Scientist: The target is a dodecin domain-containing protein from Gammaproteobacteria: MMSVSSVSNVSAASPVSFQDALQKGYARASQTLRGIETIEIVAERANVEAGEVKEYVVDLKIVFTLEK

The starting binder is a nanobody: QVQLQESGGGLVQAGGSLRLSCAASGSGIYIISMGWYRQAPGKEREFVAAIFGLGTIKYRDSVKGRFTISRDNAKNTVYLQMNSLKPEDTAVYYCAALLLSGRIAYQYWGQGTQVTVSS

Predicted complex (target, then binder):
Amino acid sequence: MMSVSSVSNVSAASPVSFQDALQKGYARASQTLRGIETIEIVAERANVEAGEVKEYVVDLKIVFTLEK
Amino acid sequence: QVQLQESGGGLVQAGGSLRLSCAASGSGIYIISMGWYRQAPGKEREFVAAIFGLGTIKYRDSVKGRFTISRDNAKNTVYLQMNSLKPEDTAVYYCAALLLSGRIAYQYWGQGTQVTVSS
């Protein structure tokens, strides 16, 4: 079986912080993806309502190796 | 540059204990997960235990209740306390870490430390 790397793009959100959003995105991805090799933070944004930050969002590019 | 330094392996009799350590070094790193894999001669590398960034801990079923993983965040260090060791635990144990530096996280591996359990 040859080694192949694949990419999954994931958006994750947290009301707490960008780091918490990253951790949640990774936790979700690790439930279905095996062989995760890299995670790139492609974008960070904060959703604001009525002058307050309501959530922190990260867009992640996850590179993983297909395995048996 | 990021490096993982493992220690604590050795030879022990069945029923004995060992404590493995793995320290992650590097400027500006953030630990997403850290843990341990092992590989016995002629077998594929297999998962042993990990601590994920949200505090979730996972163990391979065959080591639950015997091995305990813990973390010292101030030292970027993870520990594996291995109790009630059995000959089938004999393997090279590898530290594995997913570490964020800047905007990219990479999976890093240690050099491995030999654990040998005699009957």
């Amino acid at each position: 079986m040859m080694s192949v790397s694949s990419v999954s793009n994931v958006s994750a959100a947290s009301p707490v912080s960008f780091q918490d959003a990253l951790q949640k995105g990774y936790a979700r991805a690790s439930q279905t993806l095996r062989g995760i090799e890299t995670i790139e933070i492609v974008a960070e944004r904060a959703n604001v309502e009525a002058g307050e930050v309501k959530e922190y969002v990260v867009d992640l590019k996850i590179v993983f190796t297909l395995e048996k | 540059q990021v490096q993982l330094q493992e220690s604590g392996g050795g030879l022990v009799q069945a029923g004995g204990s060992l404590r493995l350590s793995c320290a992650a070094s590097g400027s500006g790193i953030y630990i997403i997960s850290m843990g341990w894999y092992r590989q016995a001669p002629g077998k594929e590398r297999e998962f042993v235990a990990a601590i994920f960034g949200l505090g979730t801990i996972k163990y391979r079923d065959s080591v639950k209740g015997r091995f305990t993983i813990s973390r010292d965040n101030a030292k970027n260090t993870v520990y594996l306390q291995m109790n009630s060791l059995k000959p089938e635990d004999t393997a090279v144990y590898y530290c594995a870490a997913l570490l964020l530096s800047g905007r990219i996280a990479y999976q890093y591996w240690g050099q491995g430390t030999q654990v040998t359990v005699s009957s």

Which part of the target are we considering?

Colleague: The site spans a helical face (Q19, D20, L22, Q23, K24, Y26, A27 and S30), the loop residue I36, and a strand from E37 to I41. Numbering runs sequentially along each chain, without an antibody scheme. Every structure and binding verdict here comes from computational modelling, not measurement.

Scientist: With the starting design as our baseline, what does A105E in CDR3 do?

Colleague: It is predicted to be harmful. It trades a methyl group for a longer, negatively charged side chain, but neither design can be placed reliably on the target, so contacts offer no explanation. We keep A105.

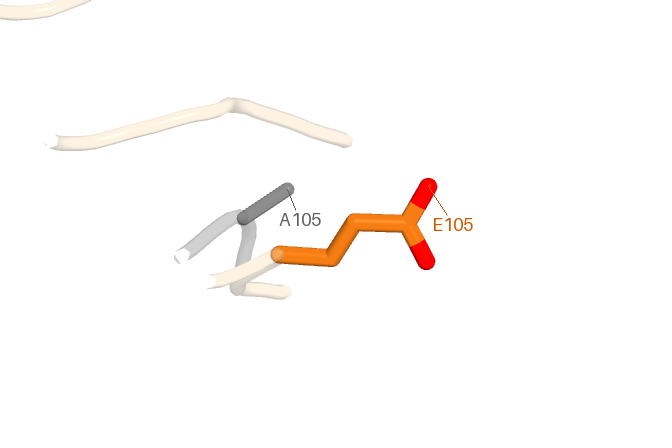
A105E with the old binder laid onto the new pose, old side chain gray and new orange; target residues, blue in close-ups, are too distant to be drawn here. Only one of the repeated predictions is pictured each time, with dashes for its possible hydrogen bonds; the text follows the consensus of the predictions, so the two can differ.

Scientist: What about L98F+Q107W, also in CDR3?

Colleague: That variant is predicted to bind better and becomes the baseline. It has a well-defined pose, with binder F98 against target Y26, T38 and I39, and binder W107 hydrogen-bonding to the backbone of target I36. The phenyl ring plausibly bridges helix and strand while the indole supplies a hydrogen-bond donor, but this round cannot divide the credit between them.

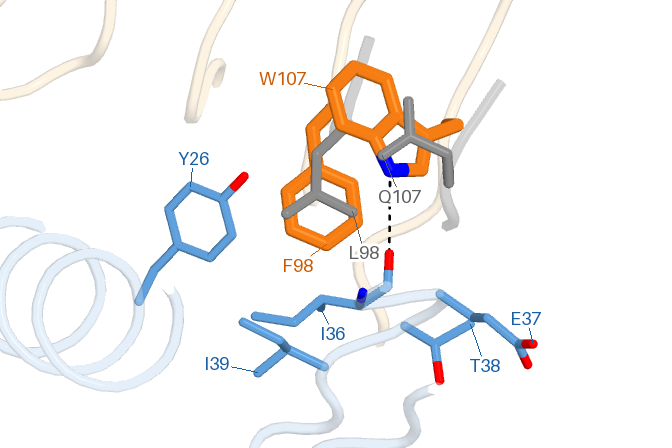
L98F+Q107W with target Y26, I36, E37, T38 and I39.

Scientist: How does G53V in CDR2 fare?

Colleague: The modelled interface deteriorates, so glycine stays. Binder G53 only grazes target Q23, and with valine the pose becomes uncertain. A branched side chain may crowd this spot or restrict the loop's backbone.

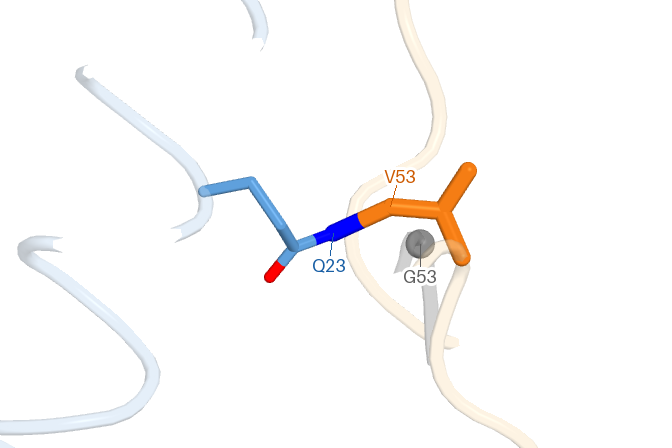
G53V with target Q23.

Scientist: And Y30R in CDR1?

Colleague: It is expected to be a weaker binder and is dropped. Binder Y30 lies against target Q19, L22 and Q23 and hydrogen-bonds to Q23, whereas arginine merely brushes target Q19 and I41. Binder W107 gains contact with target E37, but that apparently cannot make up for losing a broad ring against the helix.

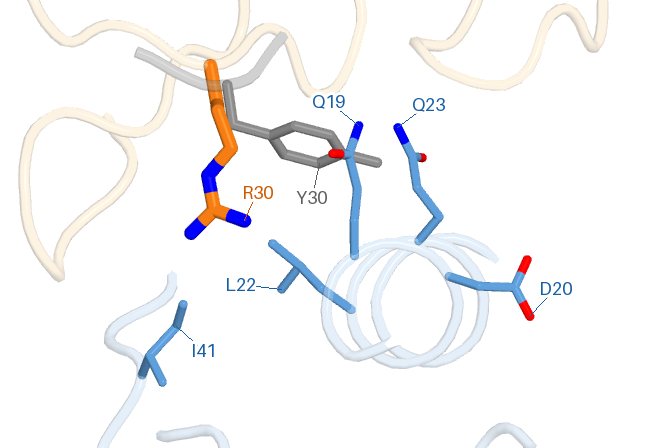
Y30R with target Q19, D20, L22, Q23 and I41.

Scientist: Back in CDR2, what happens with G53D?

Colleague: It is predicted to be deleterious, and the baseline stands. Aspartate makes fuller contact with target Q23 than glycine does, binder R103 gains a salt bridge with target E40, and binder W107 meets target E37. However, the backbone of binder I31 loses its hydrogen bond to target Q23. That loss, or the cost of partly burying a charge, may outweigh the added contacts.

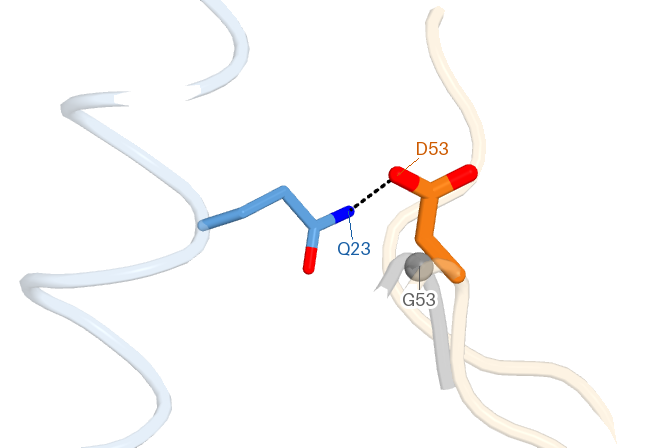
G53D with target Q23.

Scientist: And serine there, G53S?

Colleague: It is predicted to bind worse, so we retain G53. Glycine's light touch on target Q23 gives way to an unreliable pose. Since hydrophobic, charged and small polar replacements all suffer, limited space or backbone geometry seems a likelier cause than charge alone.

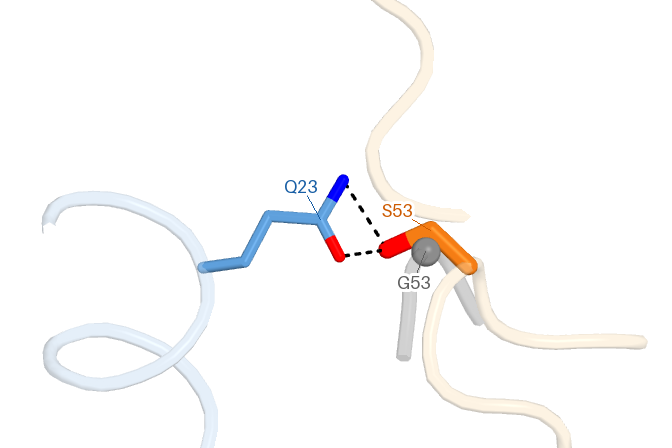
G53S with target Q23.

Scientist: What does Y30F do in CDR1?

Colleague: It is predicted to be harmless, though without a gain the baseline keeps tyrosine. Phenylalanine gives up the hydrogen bond to target Q23 but still covers Q19, L22 and Q23. Taken with the arginine result, this suggests the ring matters more than its hydroxyl.

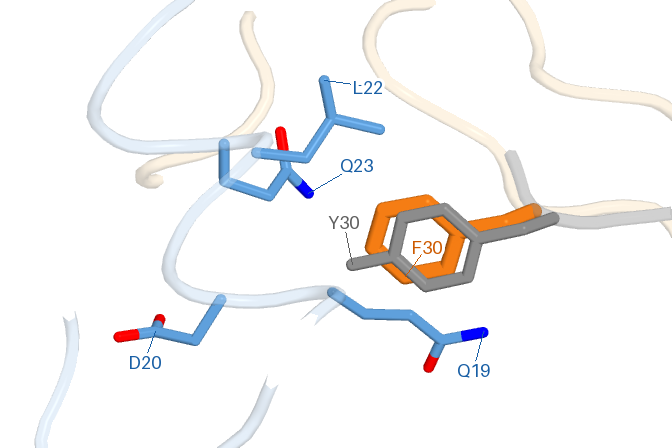
Y30F with target Q19, D20, L22 and Q23.

Scientist: How about I32L in the same loop?

Colleague: The modelled interface improves greatly, making this the baseline. Leucine keeps isoleucine's contacts with target L22 and Y26 and also reaches Q23. Binder S33 now rests against target Y26 and hydrogen-bonds to it, while binder F52 gains contact with target S30. Moving the side-chain branch one carbon away from the backbone probably lets this whole surface settle against the helix.

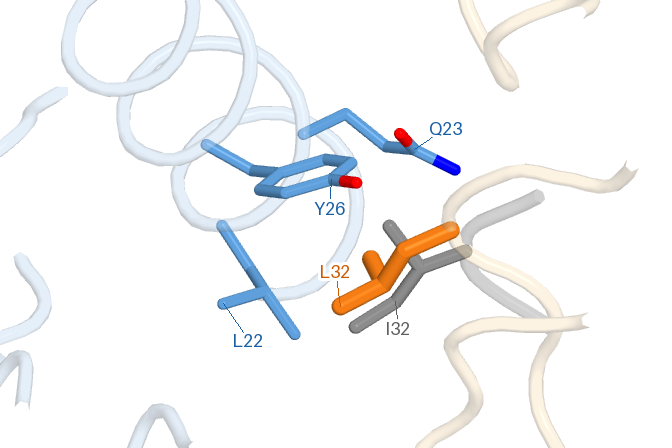
I32L with target L22, Q23 and Y26.

Scientist: What comes of R103L in CDR3?

Colleague: It is predicted to be neutral and is not carried forward. Arginine's packing against target I41 and its side-chain hydrogen bond to that residue's backbone disappear, but the bond between the two backbones survives. The main chain seems to do the useful work here.

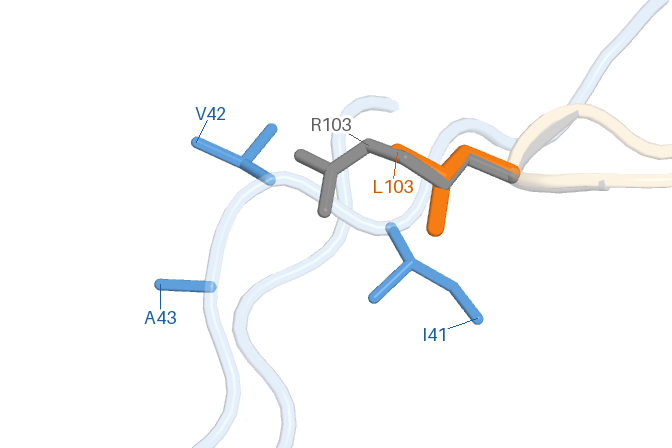
R103L with target I41, V42 and A43.

Scientist: And G53A in CDR2?

Colleague: The modelled interface holds about level, and glycine remains. Alanine sits more fully against target Q23, and binder F52 reaches target A27. In exchange, binder Y30 loses contact with target L22, while target Q23 loses both its hydrogen bond to the binder's I31 backbone and its contact with binder L32. A methyl group appears to fit, at some cost to CDR1.

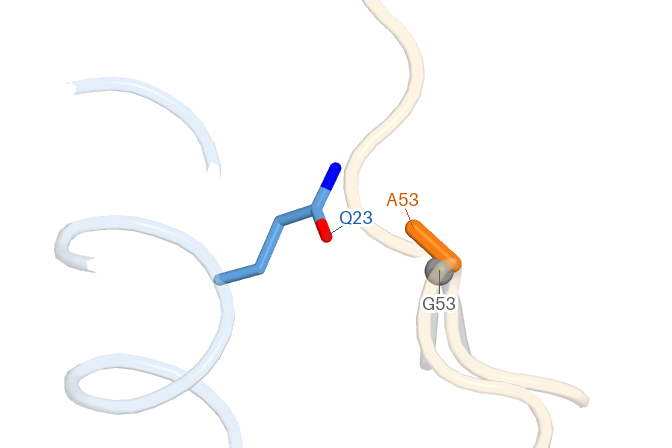
G53A with target Q23.

Scientist: What about exchanging aromatics in CDR3, with W107Y?

Colleague: That substitution is predicted to be harmful, so tryptophan stays. Binder W107 hydrogen-bonds to the backbone of target I36 and leans on E37, whereas tyrosine only skims target Y26, I36 and E37. Tyrosine can donate a hydrogen bond too, but its geometry probably puts the donor out of position.

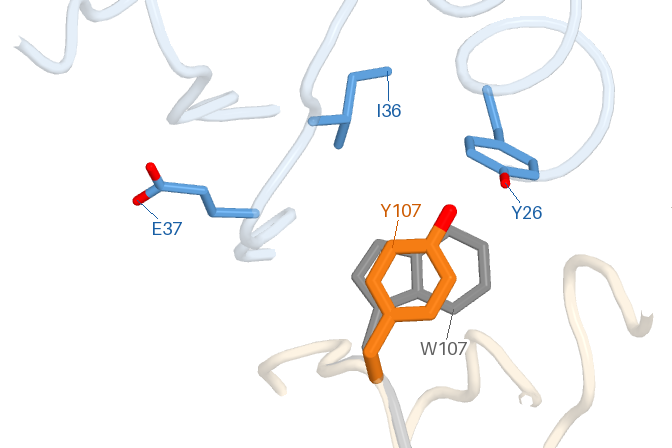
W107Y with target Y26, I36 and E37.

Scientist: How does L54S in CDR2 compare?

Colleague: It is predicted to bind about as well, leaving the baseline unchanged. Leucine contacts target Q23 and K24, serine only grazes target Q23 and A27, and binder F52 picks up contact with that A27. Either the leucine contributes little or the new contact compensates.

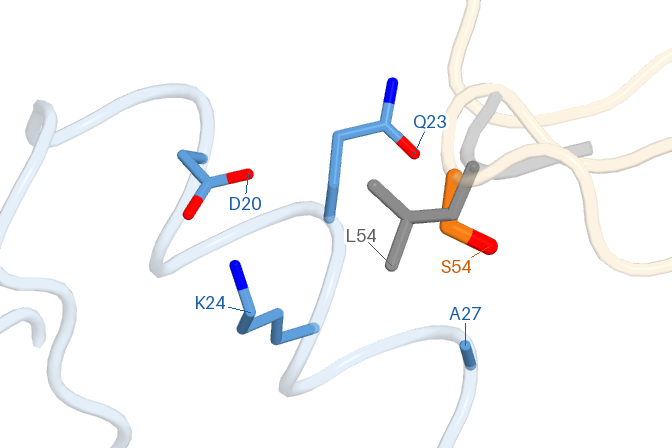
L54S with target D20, Q23, K24 and A27.

Scientist: And nearby F52T?

Colleague: It is predicted to be neutral, and we keep F52. The ring lies against target Y26 and S30, while threonine makes no lasting contact. Binder S33 also loses its hydrogen bond to target Y26. These losses may be offset by binder Y30 bonding to the backbone of target Q19 and binder F98 reaching target E37.

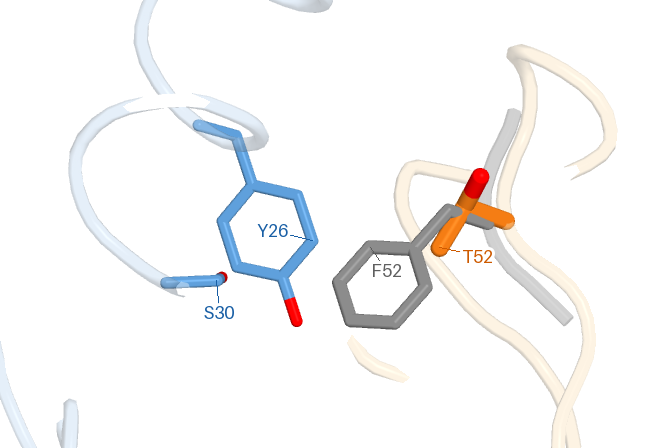
F52T with target Y26 and S30.

Scientist: What does S33E do in CDR1?

Colleague: It is predicted to be beneficial and joins the baseline. Like serine, glutamate touches target Y26 and hydrogen-bonds to it, while binder W107 loses contact with target E37. The contacts alone therefore don't explain the gain. Possibly the longer side chain and its carboxylate make a better acceptor for the tyrosine hydroxyl.

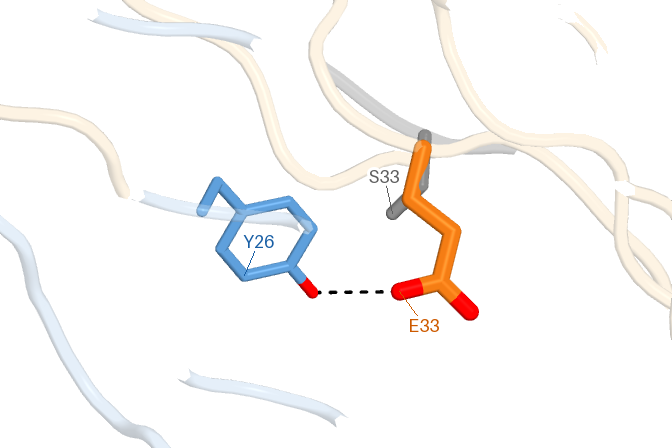
S33E with target Y26.

Scientist: And glutamate in CDR3, as F98E?

Colleague: That variant is expected to be a far weaker binder and is set aside. Binder F98 nestles among target Y26, I36, E37, T38 and I39, and with glutamate no dependable pose emerges. Replacing the ring probably removes central packing and puts a negative charge in a largely nonpolar spot, close to the target's acidic E37.

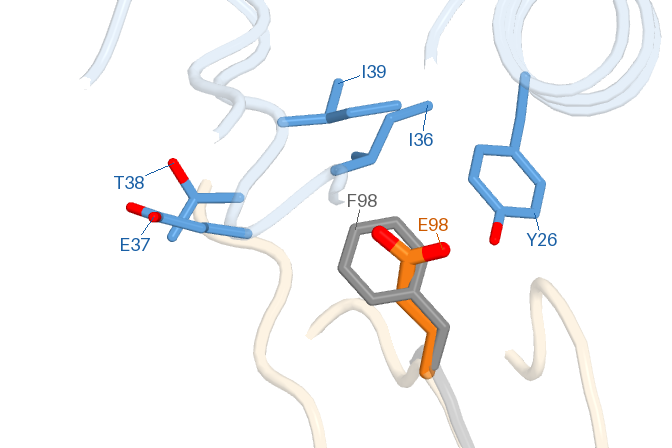
F98E laid onto the earlier design's pose, with target Y26, I36, E37, T38 and I39.

Scientist: What happens with L32I in CDR1, now that binder E33 is present?

Colleague: The modelled interface deteriorates, so leucine stays. Isoleucine holds on to target L22 and Y26 but no longer packs against Q23, and binder F52 loses target S30. These side chains are isomers, so the preference again points to shape.

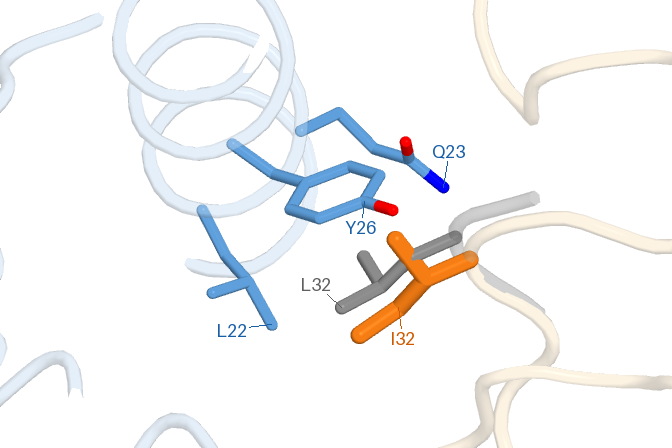
L32I with target L22, Q23 and Y26.

Scientist: How does the CDR3 pair F98V+R103N fare?

Colleague: It is predicted to bind much worse, and neither substitution is kept. In the baseline, binder F98 spans target Y26 and I36 through I39, and binder R103 pairs its backbone with target I41. The variant cannot be placed reliably. Earlier rounds make the lost ring the likelier cause, but neither substitution is examined alone.

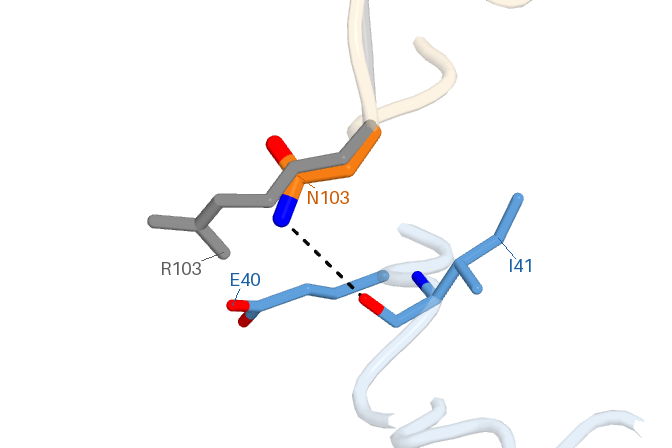
R103N with target E40 and I41.

Scientist: What about L32I+F52T, across CDR1 and CDR2?

Colleague: Together they are predicted to be harmless, and the baseline stays. Binder I32 touches target L22 and Y26, replacing leucine's packing against Q23 with a backbone hydrogen bond to it. Binder T52 only brushes target Q23 and Y26, where phenylalanine covers Y26 and S30. Since L32I alone is predicted to be harmful, its effect seems to depend on its neighbours, perhaps through that new bond.

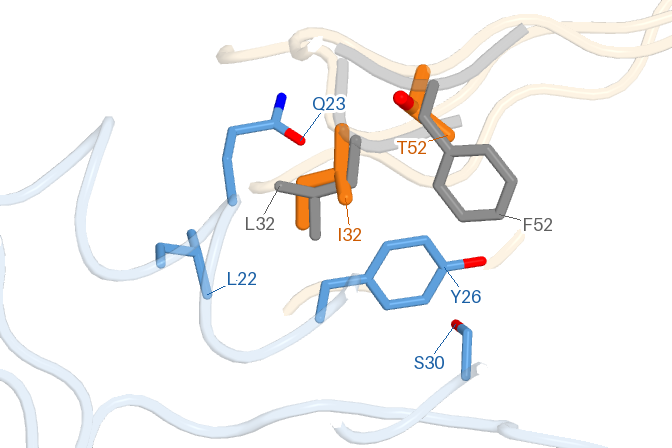
L32I+F52T with target L22, Q23, Y26 and S30.

Scientist: And F52T alone on this baseline?

Colleague: It is expected to be a comparable binder, so F52 remains. The ring's contacts with target Y26 and S30 vanish, and threonine forms no persistent replacement. That packing appears dispensable with either serine or glutamate at binder position 33.

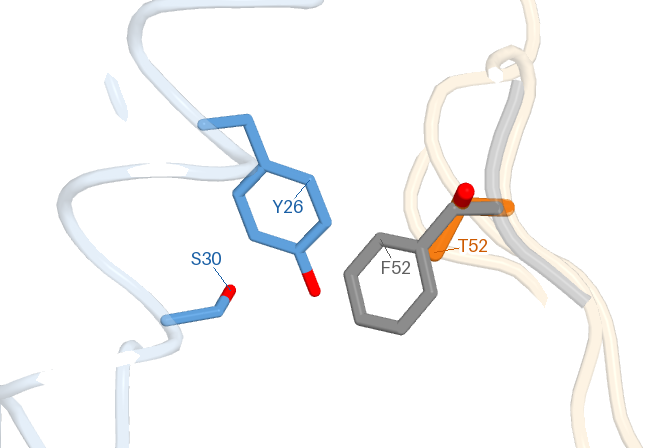
F52T with target Y26 and S30.

Scientist: Which design comes out best overall?

Colleague: The one carrying I32L+S33E+L98F+Q107W, which has a confidently modelled interface and is predicted to bind far better than the start: QVQLQESGGGLVQAGGSLRLSCAASGSGIYILEMGWYRQAPGKEREFVAAIFGLGTIKYRDSVKGRFTISRDNAKNTVYLQMNSLKPEDTAVYYCAAFLLSGRIAYWYWGQGTQVTVSS

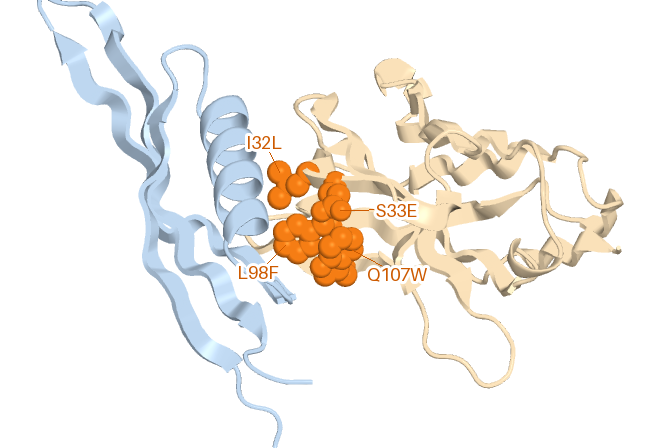
The whole final complex, with the target pale blue, the binder pale orange and side chains that differ from the start as orange spheres.

Scientist: So what does this target want from a binder?

Colleague: The predictions favor covering its helix and strand together. On the binder, that means phenylalanine at 98 to bridge them and tryptophan at 107 to reach the backbone of target I36. Against the helix, they favor an aromatic ring at binder position 30, leucine at 32, and glutamate at 33 facing target Y26. Along the strand, binder R103 and A105 pair backbone to backbone with target I41 and I39, flanked by packing from binder L100, I104 and Y106, which no round varies.

Binder positions 52, 54 and 103 look more forgiving, accepting threonine, serine and leucine respectively. The predictions argue against anything larger than alanine at binder position 53, arginine at 30, isoleucine at 32 on its own, tyrosine at 107 and, at least in the starting design, glutamate at 105. Most of all, they favor keeping the ring at 98.